Fitting an antibody to a charged and aromatic helical surface

How does a binder meet a surface where aromatic rings lie among charged side chains? Rings favor close nonpolar cover, while charges need either water or a suitable partner. This is the problem posed by a largely helical face of cytochrome c oxidase assembly factor 6 homolog, and the binder here is an antibody Fv.

The target sequence: MAAPSMKERQDCWGARDAYWKCLDEHTEDASQCKKLRSSFESSCPQQWIKYFDKRRDYLKFKEKFEAGQFEPSQTTAKS

The starting heavy and light chains: VH: EVQLQQSGAELVKPGASVKLSCKASGYDFEFHDMHWVKQRPGRGLEWIGRIDPDTRGTKYNLKFKSKATLTVDKPSSTAYMQLSSLTSEDSAVYYCAREAEFQLIAFAYWGQGTTLTVSS VL: QAVVTQESALTTSPGETVTLTCRSSTGAVKISHLANWVQEKPRHLFTGLIGGLGNRVPGVPARFSGSLIGNKAALTITGAQTEDEAIYFCALLYNFQWVFGGGTKLTVL

Structure prediction before any mutation:
């Protein structure tokens, strides 16, 4: 990934944080966060959007393990 | 190459505080949790806590919640652990250890350790 | 607090297969305990080996594998080598709390 400038990081990370906070507040229901999603997509380069979406999924998955709430629904070898 | 360079040995008096550092290189510092681990001879390893450098969110071993404070400095890619109200029980080697993102490997890469001696 | 128990010492020979175990005081070790394995060599040289899904840290030799066997987490070294002489720790995750085992001293003679 290309290294963004300080201002680009502030704008992109800030928009990401606002979108992620909205997801936290709405139990991951993205339909409640469309305006913030649009801001996130317009503030970040495409490769960072893909990375942060993947990272969000990972953090939510990891949180289930940390809380002892993991329920395996698939074999672990799938991807 | 992932490297975690810890600060040098410390000799401190009981009742004081100390701040240990762990400087990271070779990766994007903010996207990997940093754990801290205590080792005393004959007592094995104790997990102290971890910090997410991106969010600064922390989780602590309940035993260490009033003893240790974890922070980060993103510009310098450095994690810190402050230990307060030191006693001889705090004499140990302290390690930082980085997770491997996406892999659920909590203790993938380790620093060289910092020896703390608390002596009157 | 949960107690994590490992064999205190094991001896093997070069070329042999050896299995180290990691037991939880709370019952069977499950995938959700996210067992991690770490190697300590002399002069505080720690390296991660195996993560909670049985995946190896990059650069770890393929002879190291992690699994759940019976009610325990297990680290298996298939074809042990003399440089594998070390102390091996497991760590299990309980509701945001990591607990390390006491470590197994592996001797390779």
């Amino acid at each position: 990934m290309a290294a963004p400038s300080m201002k680009e990081r502030q704008d992109c990370w800030g928009a990401r944080d606002a979108y992620w906070k909205c997801l936290d507040e709405h139990t991951e229901d993205a339909s409640q966060c469309k305006k913030l999603r649009s801001s996130f997509e317009s503030s970040c380069p495409q490769q960072w959007i893909k990375y942060f979406d993947k990272r969000r999924d990972y953090l939510k998955f990891k949180e289930k393990f940390e809380a002892g709430q993991f329920e395996p629904s698939q074999t672990t070898a799938k991807s | 190459e992932v490297q975690l360079q810890q600060s040098g040995a410390e000799l401190v008096k009981p009742g004081a505080s100390v701040k240990l550092s762990c400087k990271a290189s070779g990766y994007d510092f903010e996207f990997h949790d940093m754990h801290w681990v205590k080792q005393r001879p004959g007592r094995g390893l104790e997990w102290i806590g971890r910090i997410d450098p991106d969010t600064r969110g922390t989780k602590y071993n309940l035993k260490f919640k009033s003893k240790a404070t974890l922070t980060v400095d993103k510009p310098s890619s450095t994690a810190y652990m402050q230990l307060s109200s030191l006693t001889s029980e705090d004499s140990a080697v302290y390690y930082c250890a980085r997770e491997a993102e996406f892999q659920l490997i909590a203790f993938a890469y380790w620093g060289q350790g910092t020896t703390l001696t608390v002596s009157s | 607090q949960a107690v994590v128990t490992q064999e205190s010492a094991l001896t093997t020979s070069p070329g042999e297969t050896v299995t180290l175990t990691c037991r939880s005081s709370t019952g069977a070790v499950k995938i959700s305990h996210l067992a991690n394995w770490v190697q300590e060599k002399p002069r505080h040289l720690f390296t991660g080996l195996i993560g909670g899904l049985g995946n190896r840290v990059p650069g770890v030799p393929a002879r190291f594998s992690g699994s759940l066997i019976g009610n325990k987490a297990a680290l298996t070294i298939t074809g042990a080598q003399t440089e594998d002489e070390a102390i091996y720790f497991c760590a299990l995750l309980y509701n945001f709390q990591w607990v390390f085992g006491g470590g197994t001293k592996l001797t390779v003679l």

Residues are numbered sequentially along each chain, not by an antibody convention. All structures and binding effects here are a model's predictions, plausible guesses that have not been measured. Each variant is built on, and compared with, the best design so far, called the parent.

1. What happens on changing heavy phenylalanine 31 to tryptophan? The phenylalanine nestles among the target's Trp13, Trp48, Tyr51, Phe52 and Arg55, and its backbone hydrogen bonds to Arg55. The change is predicted to impair binding. The model cannot place the variant with confidence, so its contacts are unknown, but a larger ring may fit poorly in such close surroundings.

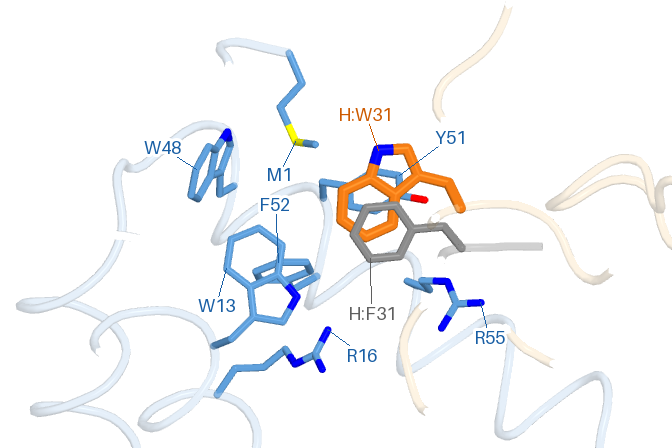
Heavy phenylalanine 31 to tryptophan, with the old side chain in gray, the new one in orange and target residues, including Trp13, Trp48, Tyr51, Phe52 and Arg55, in blue. Only one of the repeated predictions is pictured each time, with dashes for its possible hydrogen bonds; some don't hold up in repeat predictions, and the text doesn't count them.

2. How does the design fare with heavy leucine 104 to glutamate and light serine 32 to leucine? The leucine rests against the target's Tyr58, Phe61, Lys62 and Phe65, while the serine only grazes Phe65 and Phe70. Predicted affinity is much lower, and no reliable arrangement emerges. Putting a charge against aromatic rings could be costly, though the light chain change may also contribute.

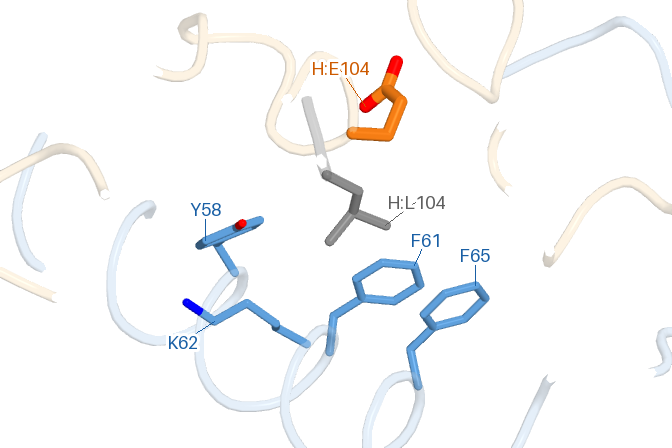
Heavy leucine 104 to glutamate, beside the target's Tyr58, Phe61, Lys62 and Phe65.

3. What about heavy leucine 104 to threonine, together with heavy glutamate 30 to aspartate? The leucine covers the same patch as before, and the glutamate forms a salt bridge with the target's Arg9 and a hydrogen bond with Trp13. This variant is far less likely to bind, by the model, and its position on the target is uncertain. Both side chains become shorter, so lost polar reach, lost nonpolar cover or both could be responsible.

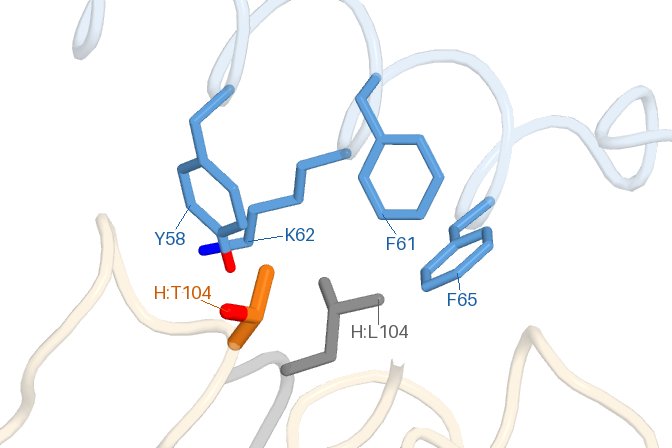
Heavy leucine 104 to threonine, with the target's Tyr58, Phe61, Lys62 and Phe65.

4. What follows from light isoleucine 31 to proline and light leucine 53 to tyrosine? The isoleucine leans on the target's Phe65, which the leucine just brushes. Together they are predicted to impair binding. There is no dependable structure to inspect; proline might distort its loop, or tyrosine might crowd the area around Phe65.

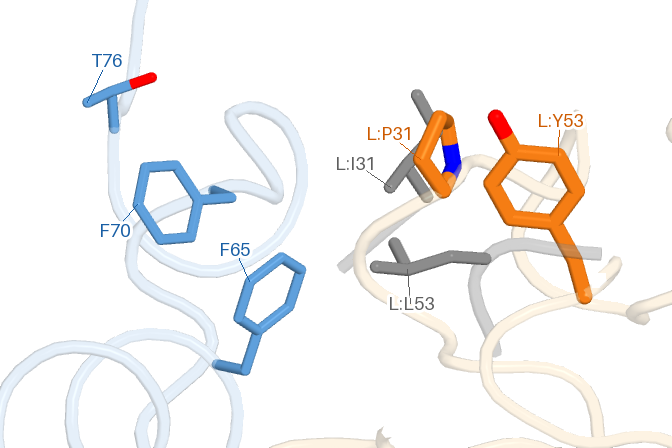
Light isoleucine 31 to proline and light leucine 53 to tyrosine, near the target's Phe65 and Phe70.

5. How does the interface respond to heavy glutamate 101 to proline? The glutamate lies against the target's Tyr51 and Tyr58, hydrogen bonds to Tyr51 and pairs with Arg55. Predicted affinity is lower, with no clear docking position. Proline can supply neither the charge nor the side-chain hydrogen bond, and it also restricts the backbone of heavy CDR3, any of which may matter.

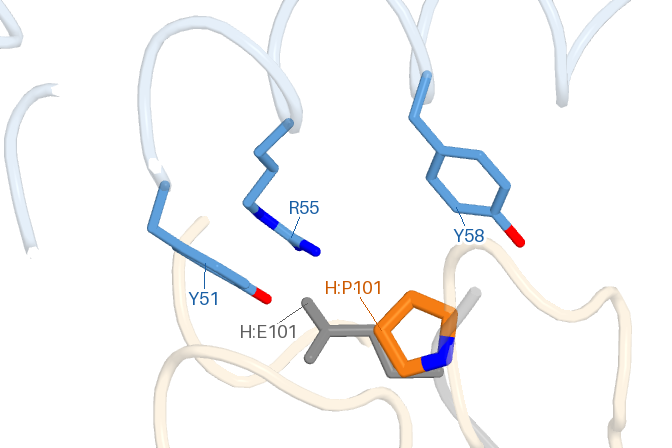
Heavy glutamate 101 to proline, with the target's Tyr51, Arg55 and Tyr58.

6. What comes of heavy aspartate 54 to methionine, paired with light isoleucine 31 to valine? The aspartate makes salt bridges with the target's Arg16 and Arg55, and the isoleucine contacts Phe65. The pair is predicted to impair binding severely, and the model settles on no trustworthy complex. Removing a negative charge from between arginines is a plausible cause, but the valine's share cannot be separated.

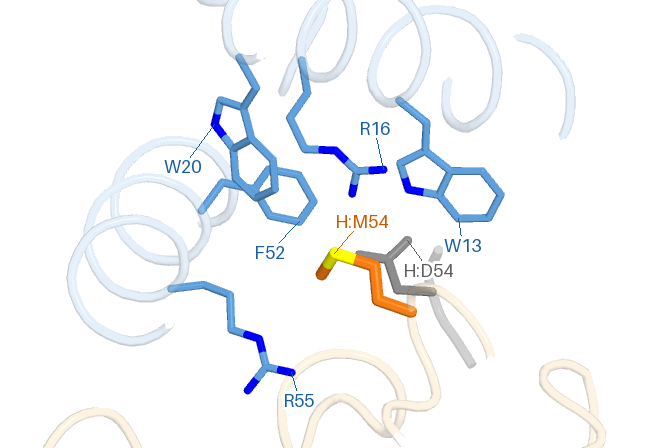
Heavy aspartate 54 to methionine, among target residues including Trp13, Arg16 and Arg55.

7. What if heavy phenylalanine 102 goes to glycine and light phenylalanine 96 to leucine? The heavy chain ring lies against the target's Tyr51, Lys54, Arg55 and Tyr58. The light chain residue contacts Glu66 and Ala67, with a hydrogen bond between its backbone and that of Glu66. By the model, this variant is much less likely to bind, and its placement is unresolved. The loss of either ring, or both, could explain this.

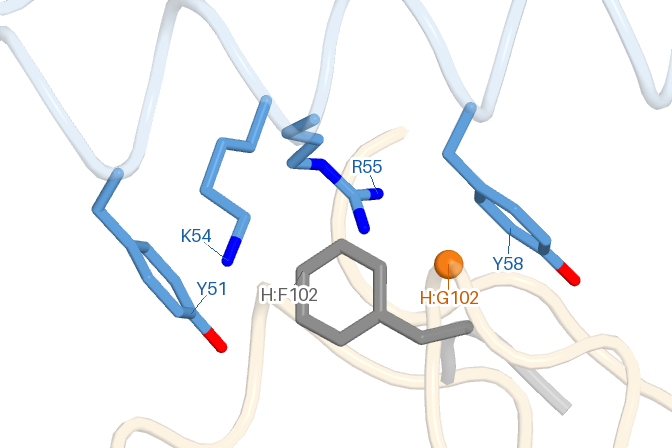
Heavy phenylalanine 102 to glycine, with the target's Tyr51, Lys54, Arg55 and Tyr58.

8. What does light asparagine 95 to tyrosine do? The asparagine has only glancing contact with the target's Glu66 and Ala67. Predicted affinity is about the same, and the parent is kept. The tyrosine settles against Ala67, but covering so small a side chain at the rim probably adds little.

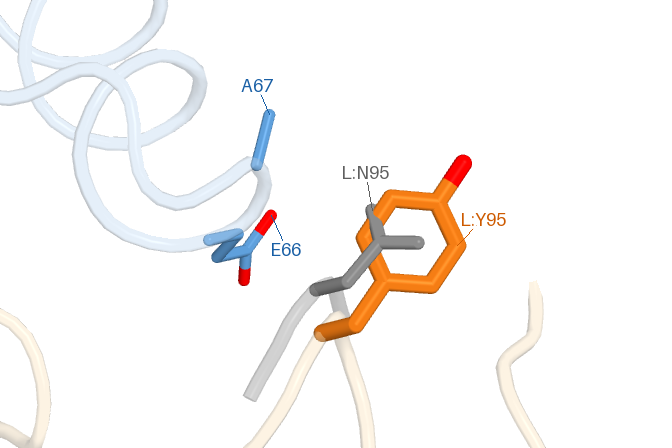
Light asparagine 95 to tyrosine, beside the target's Glu66 and Ala67.

9. How does heavy arginine 50 to lysine compare? The arginine forms a salt bridge with the target's Glu66. The variant is about as likely to bind, by the model, so the parent again stays. Lysine keeps the bridge, although it sits near the target's positive Lys62. Elsewhere, heavy Glu99 comes close to the like charge of Glu66, and heavy Asp54 loses its bridge to Arg55. Either positive side chain appears able to serve Glu66.

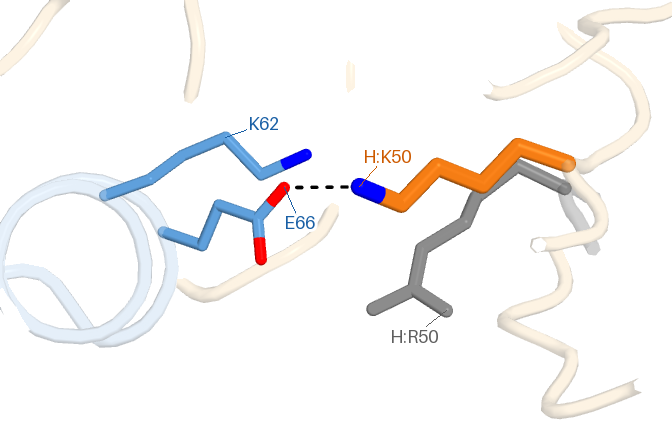
Heavy arginine 50 to lysine, with the target's Lys62 and Glu66.

10. What is the effect of heavy alanine 108 to glutamate with light leucine 34 to glycine? The alanine has no consistent contact with the target, while the leucine presses on Phe65. Predicted affinity is much higher, and this variant becomes the parent. The new glutamate also makes no lasting contact, and the glycine hardly reaches Phe65, but light Leu93 now meets that ring. Heavy Asp52 and Asp54 lose their bridges to Arg55, heavy Leu104 leaves Lys62, and heavy Glu99 approaches Glu66. Removing bulk may let Phe65 seat better, or the glutamate may influence heavy CDR3 indirectly; neither can be credited alone.

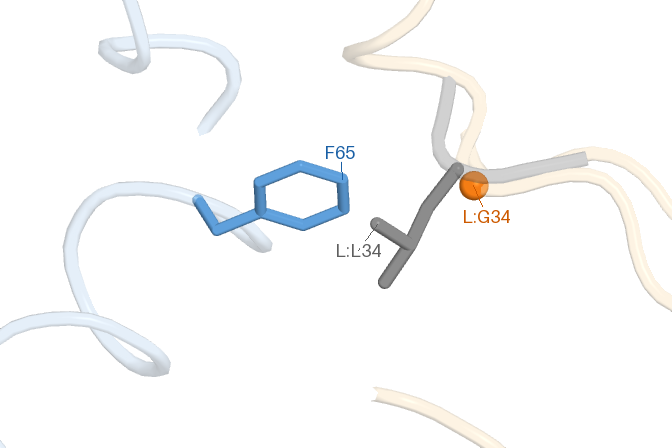
Light leucine 34 to glycine, beside the target's Phe65.

11. What happens with light asparagine 55 to threonine? This CDR2 asparagine makes no regular contact with the target. The change is predicted to improve binding, and it is carried forward into a new parent. Threonine stays clear of the target too, but heavy Gln103 gains a backbone hydrogen bond to the target's Tyr58. A small adjustment of neighboring loops is possible, though the contacts do not show how the gain arises.

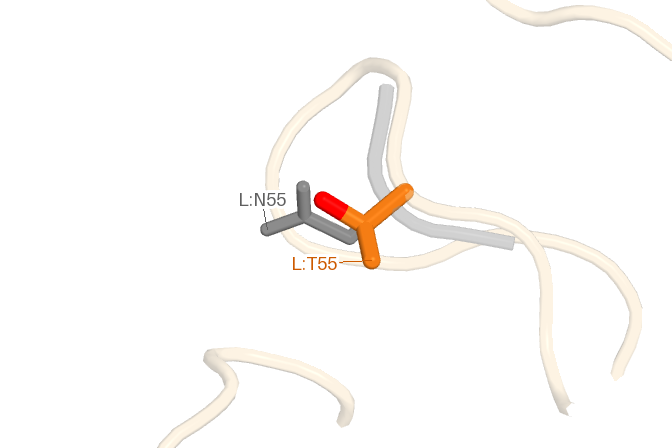
Light asparagine 55 to threonine, with no target residue near enough to draw.

12. How does this parent respond to heavy leucine 104 to glutamate and light isoleucine 31 to valine? The leucine now rests on the target's Phe61 and Phe65, and the isoleucine only skims Phe65 and Phe70. The variant is less likely to bind, by the model. Both replacements touch the same residues as before, but a carboxylate against phenyl rings probably gives up water without finding a partner. That fits the earlier polar replacements at heavy 104, although each came with another change, as this one does.

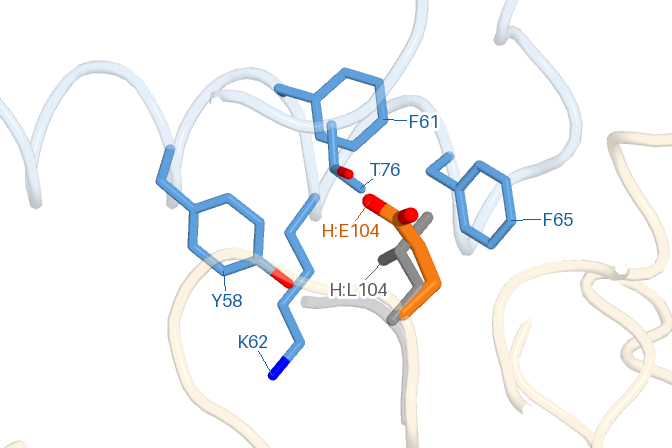
Heavy leucine 104 to glutamate, with target residues including Tyr58, Phe61, Lys62 and Phe65.

13. What about heavy phenylalanine 102 to leucine, alongside light phenylalanine 96 to tyrosine? The first still lies against the target's Tyr51, Lys54, Arg55 and Tyr58, and the second against Glu66 and Ala67. Predicted affinity is lower. Tyrosine preserves the old contacts, including the backbone hydrogen bond, whereas leucine no longer reaches Tyr51. Heavy Glu101 also loses its bridge to Arg55, while heavy Leu104 regains Lys62. The smaller side chain at heavy 102 is the likelier cause, though the tyrosine is not excluded.

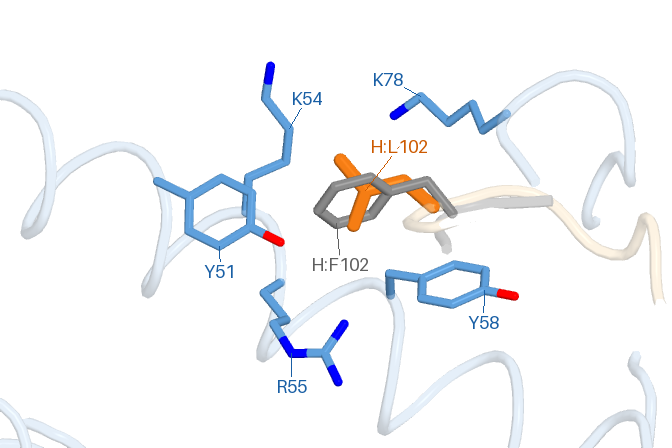
Heavy phenylalanine 102 to leucine, with target residues including Tyr51, Lys54, Arg55 and Tyr58.

14. What does heavy phenylalanine 102 to glycine do by itself? The ring being removed spans the target's Tyr51, Lys54, Arg55 and Tyr58. The change is predicted to impair binding greatly. Glycine keeps only a faint contact with Tyr58, heavy Glu101 loses its bridge to Arg55, and heavy Gln103 loses its hydrogen bond to Tyr58. The ring probably both covers the helix and steadies its own loop, which agrees with the other variants at this position.

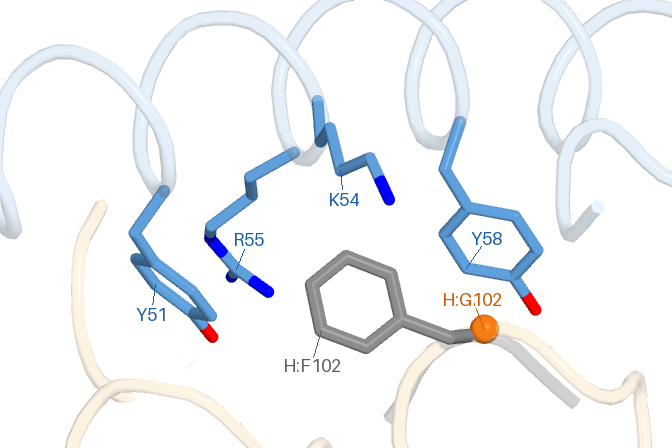
Heavy phenylalanine 102 to glycine, facing the target's Tyr51, Lys54, Arg55 and Tyr58.

15. What results from light glycine 34 to tryptophan? The glycine scarcely touches the target's Phe65. By the model, the variant is far less likely to bind. Tryptophan does contact Phe65, and heavy Glu101 and Leu104 gain backbone hydrogen bonds to Arg55 and Tyr58 respectively, with Leu104 also meeting Lys62. However, heavy Phe31 loses its packing against Arg55, Glu101 loses its salt bridge, and Leu104 leaves Phe61. The bulky ring seems to push the interface out of register, consistent with the earlier gain when leucine gave way to glycine here.

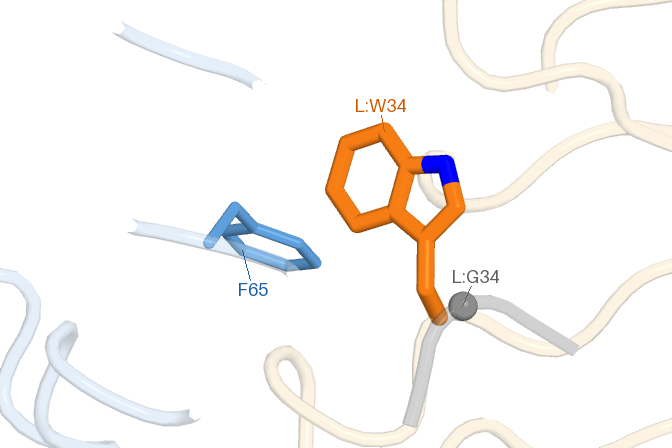
Light glycine 34 to tryptophan, beside the target's Phe65.

The best design overall is variant 11, which carries heavy alanine 108 to glutamate, light leucine 34 to glycine and light asparagine 55 to threonine. Its predicted affinity is much higher than that of the starting design, with moderate confidence in the modelled interface.

Its sequences: VH: EVQLQQSGAELVKPGASVKLSCKASGYDFEFHDMHWVKQRPGRGLEWIGRIDPDTRGTKYNLKFKSKATLTVDKPSSTAYMQLSSLTSEDSAVYYCAREAEFQLIAFEYWGQGTTLTVSS VL: QAVVTQESALTTSPGETVTLTCRSSTGAVKISHGANWVQEKPRHLFTGLIGGLGTRVPGVPARFSGSLIGNKAALTITGAQTEDEAIYFCALLYNFQWVFGGGTKLTVL

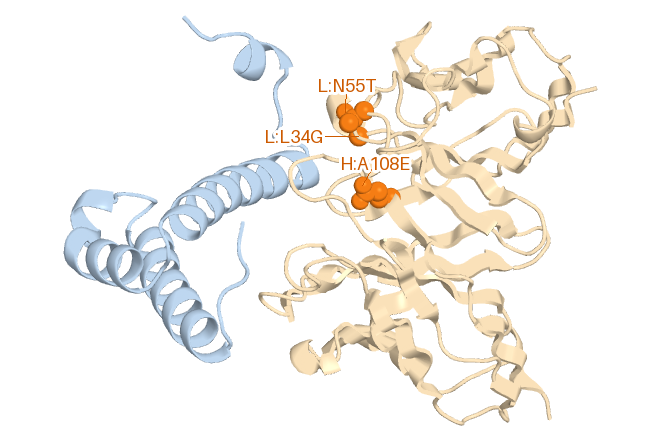
The whole final complex, with the target in pale blue, the binder in pale orange and the side chains that differ from the start as orange spheres.

What, then, does this target want? The predictions favor phenylalanine at heavy 31, among the target's Trp13, Trp48, Tyr51 and Phe52, and at heavy 102, across Tyr51, Lys54, Arg55 and Tyr58. On evidence from paired changes only, they favor a nonpolar side chain at heavy 104 against Phe61 and Phe65. Light Leu93 adds to the cover of Phe65, and light Phe96 holds Glu66 and Ala67.

Around these, the favored design matches charges. Acidic heavy residues face the target's basic ones: Glu30 with Arg9, Asp54 with Arg16, Glu101 with Arg55, and Asp33 and Glu99 with Lys62. Either arginine or lysine at heavy 50 suits Glu66. The predictions also favor leaving room at light 34 and keeping threonine at light 55, with heavy Glu108 retained although its own contribution is unknown. They argue against enlarging heavy 31, shrinking heavy 102, making heavy 104 polar, putting proline at heavy 101 or crowding Phe65 with a bulky residue at light 34, even when that adds contacts.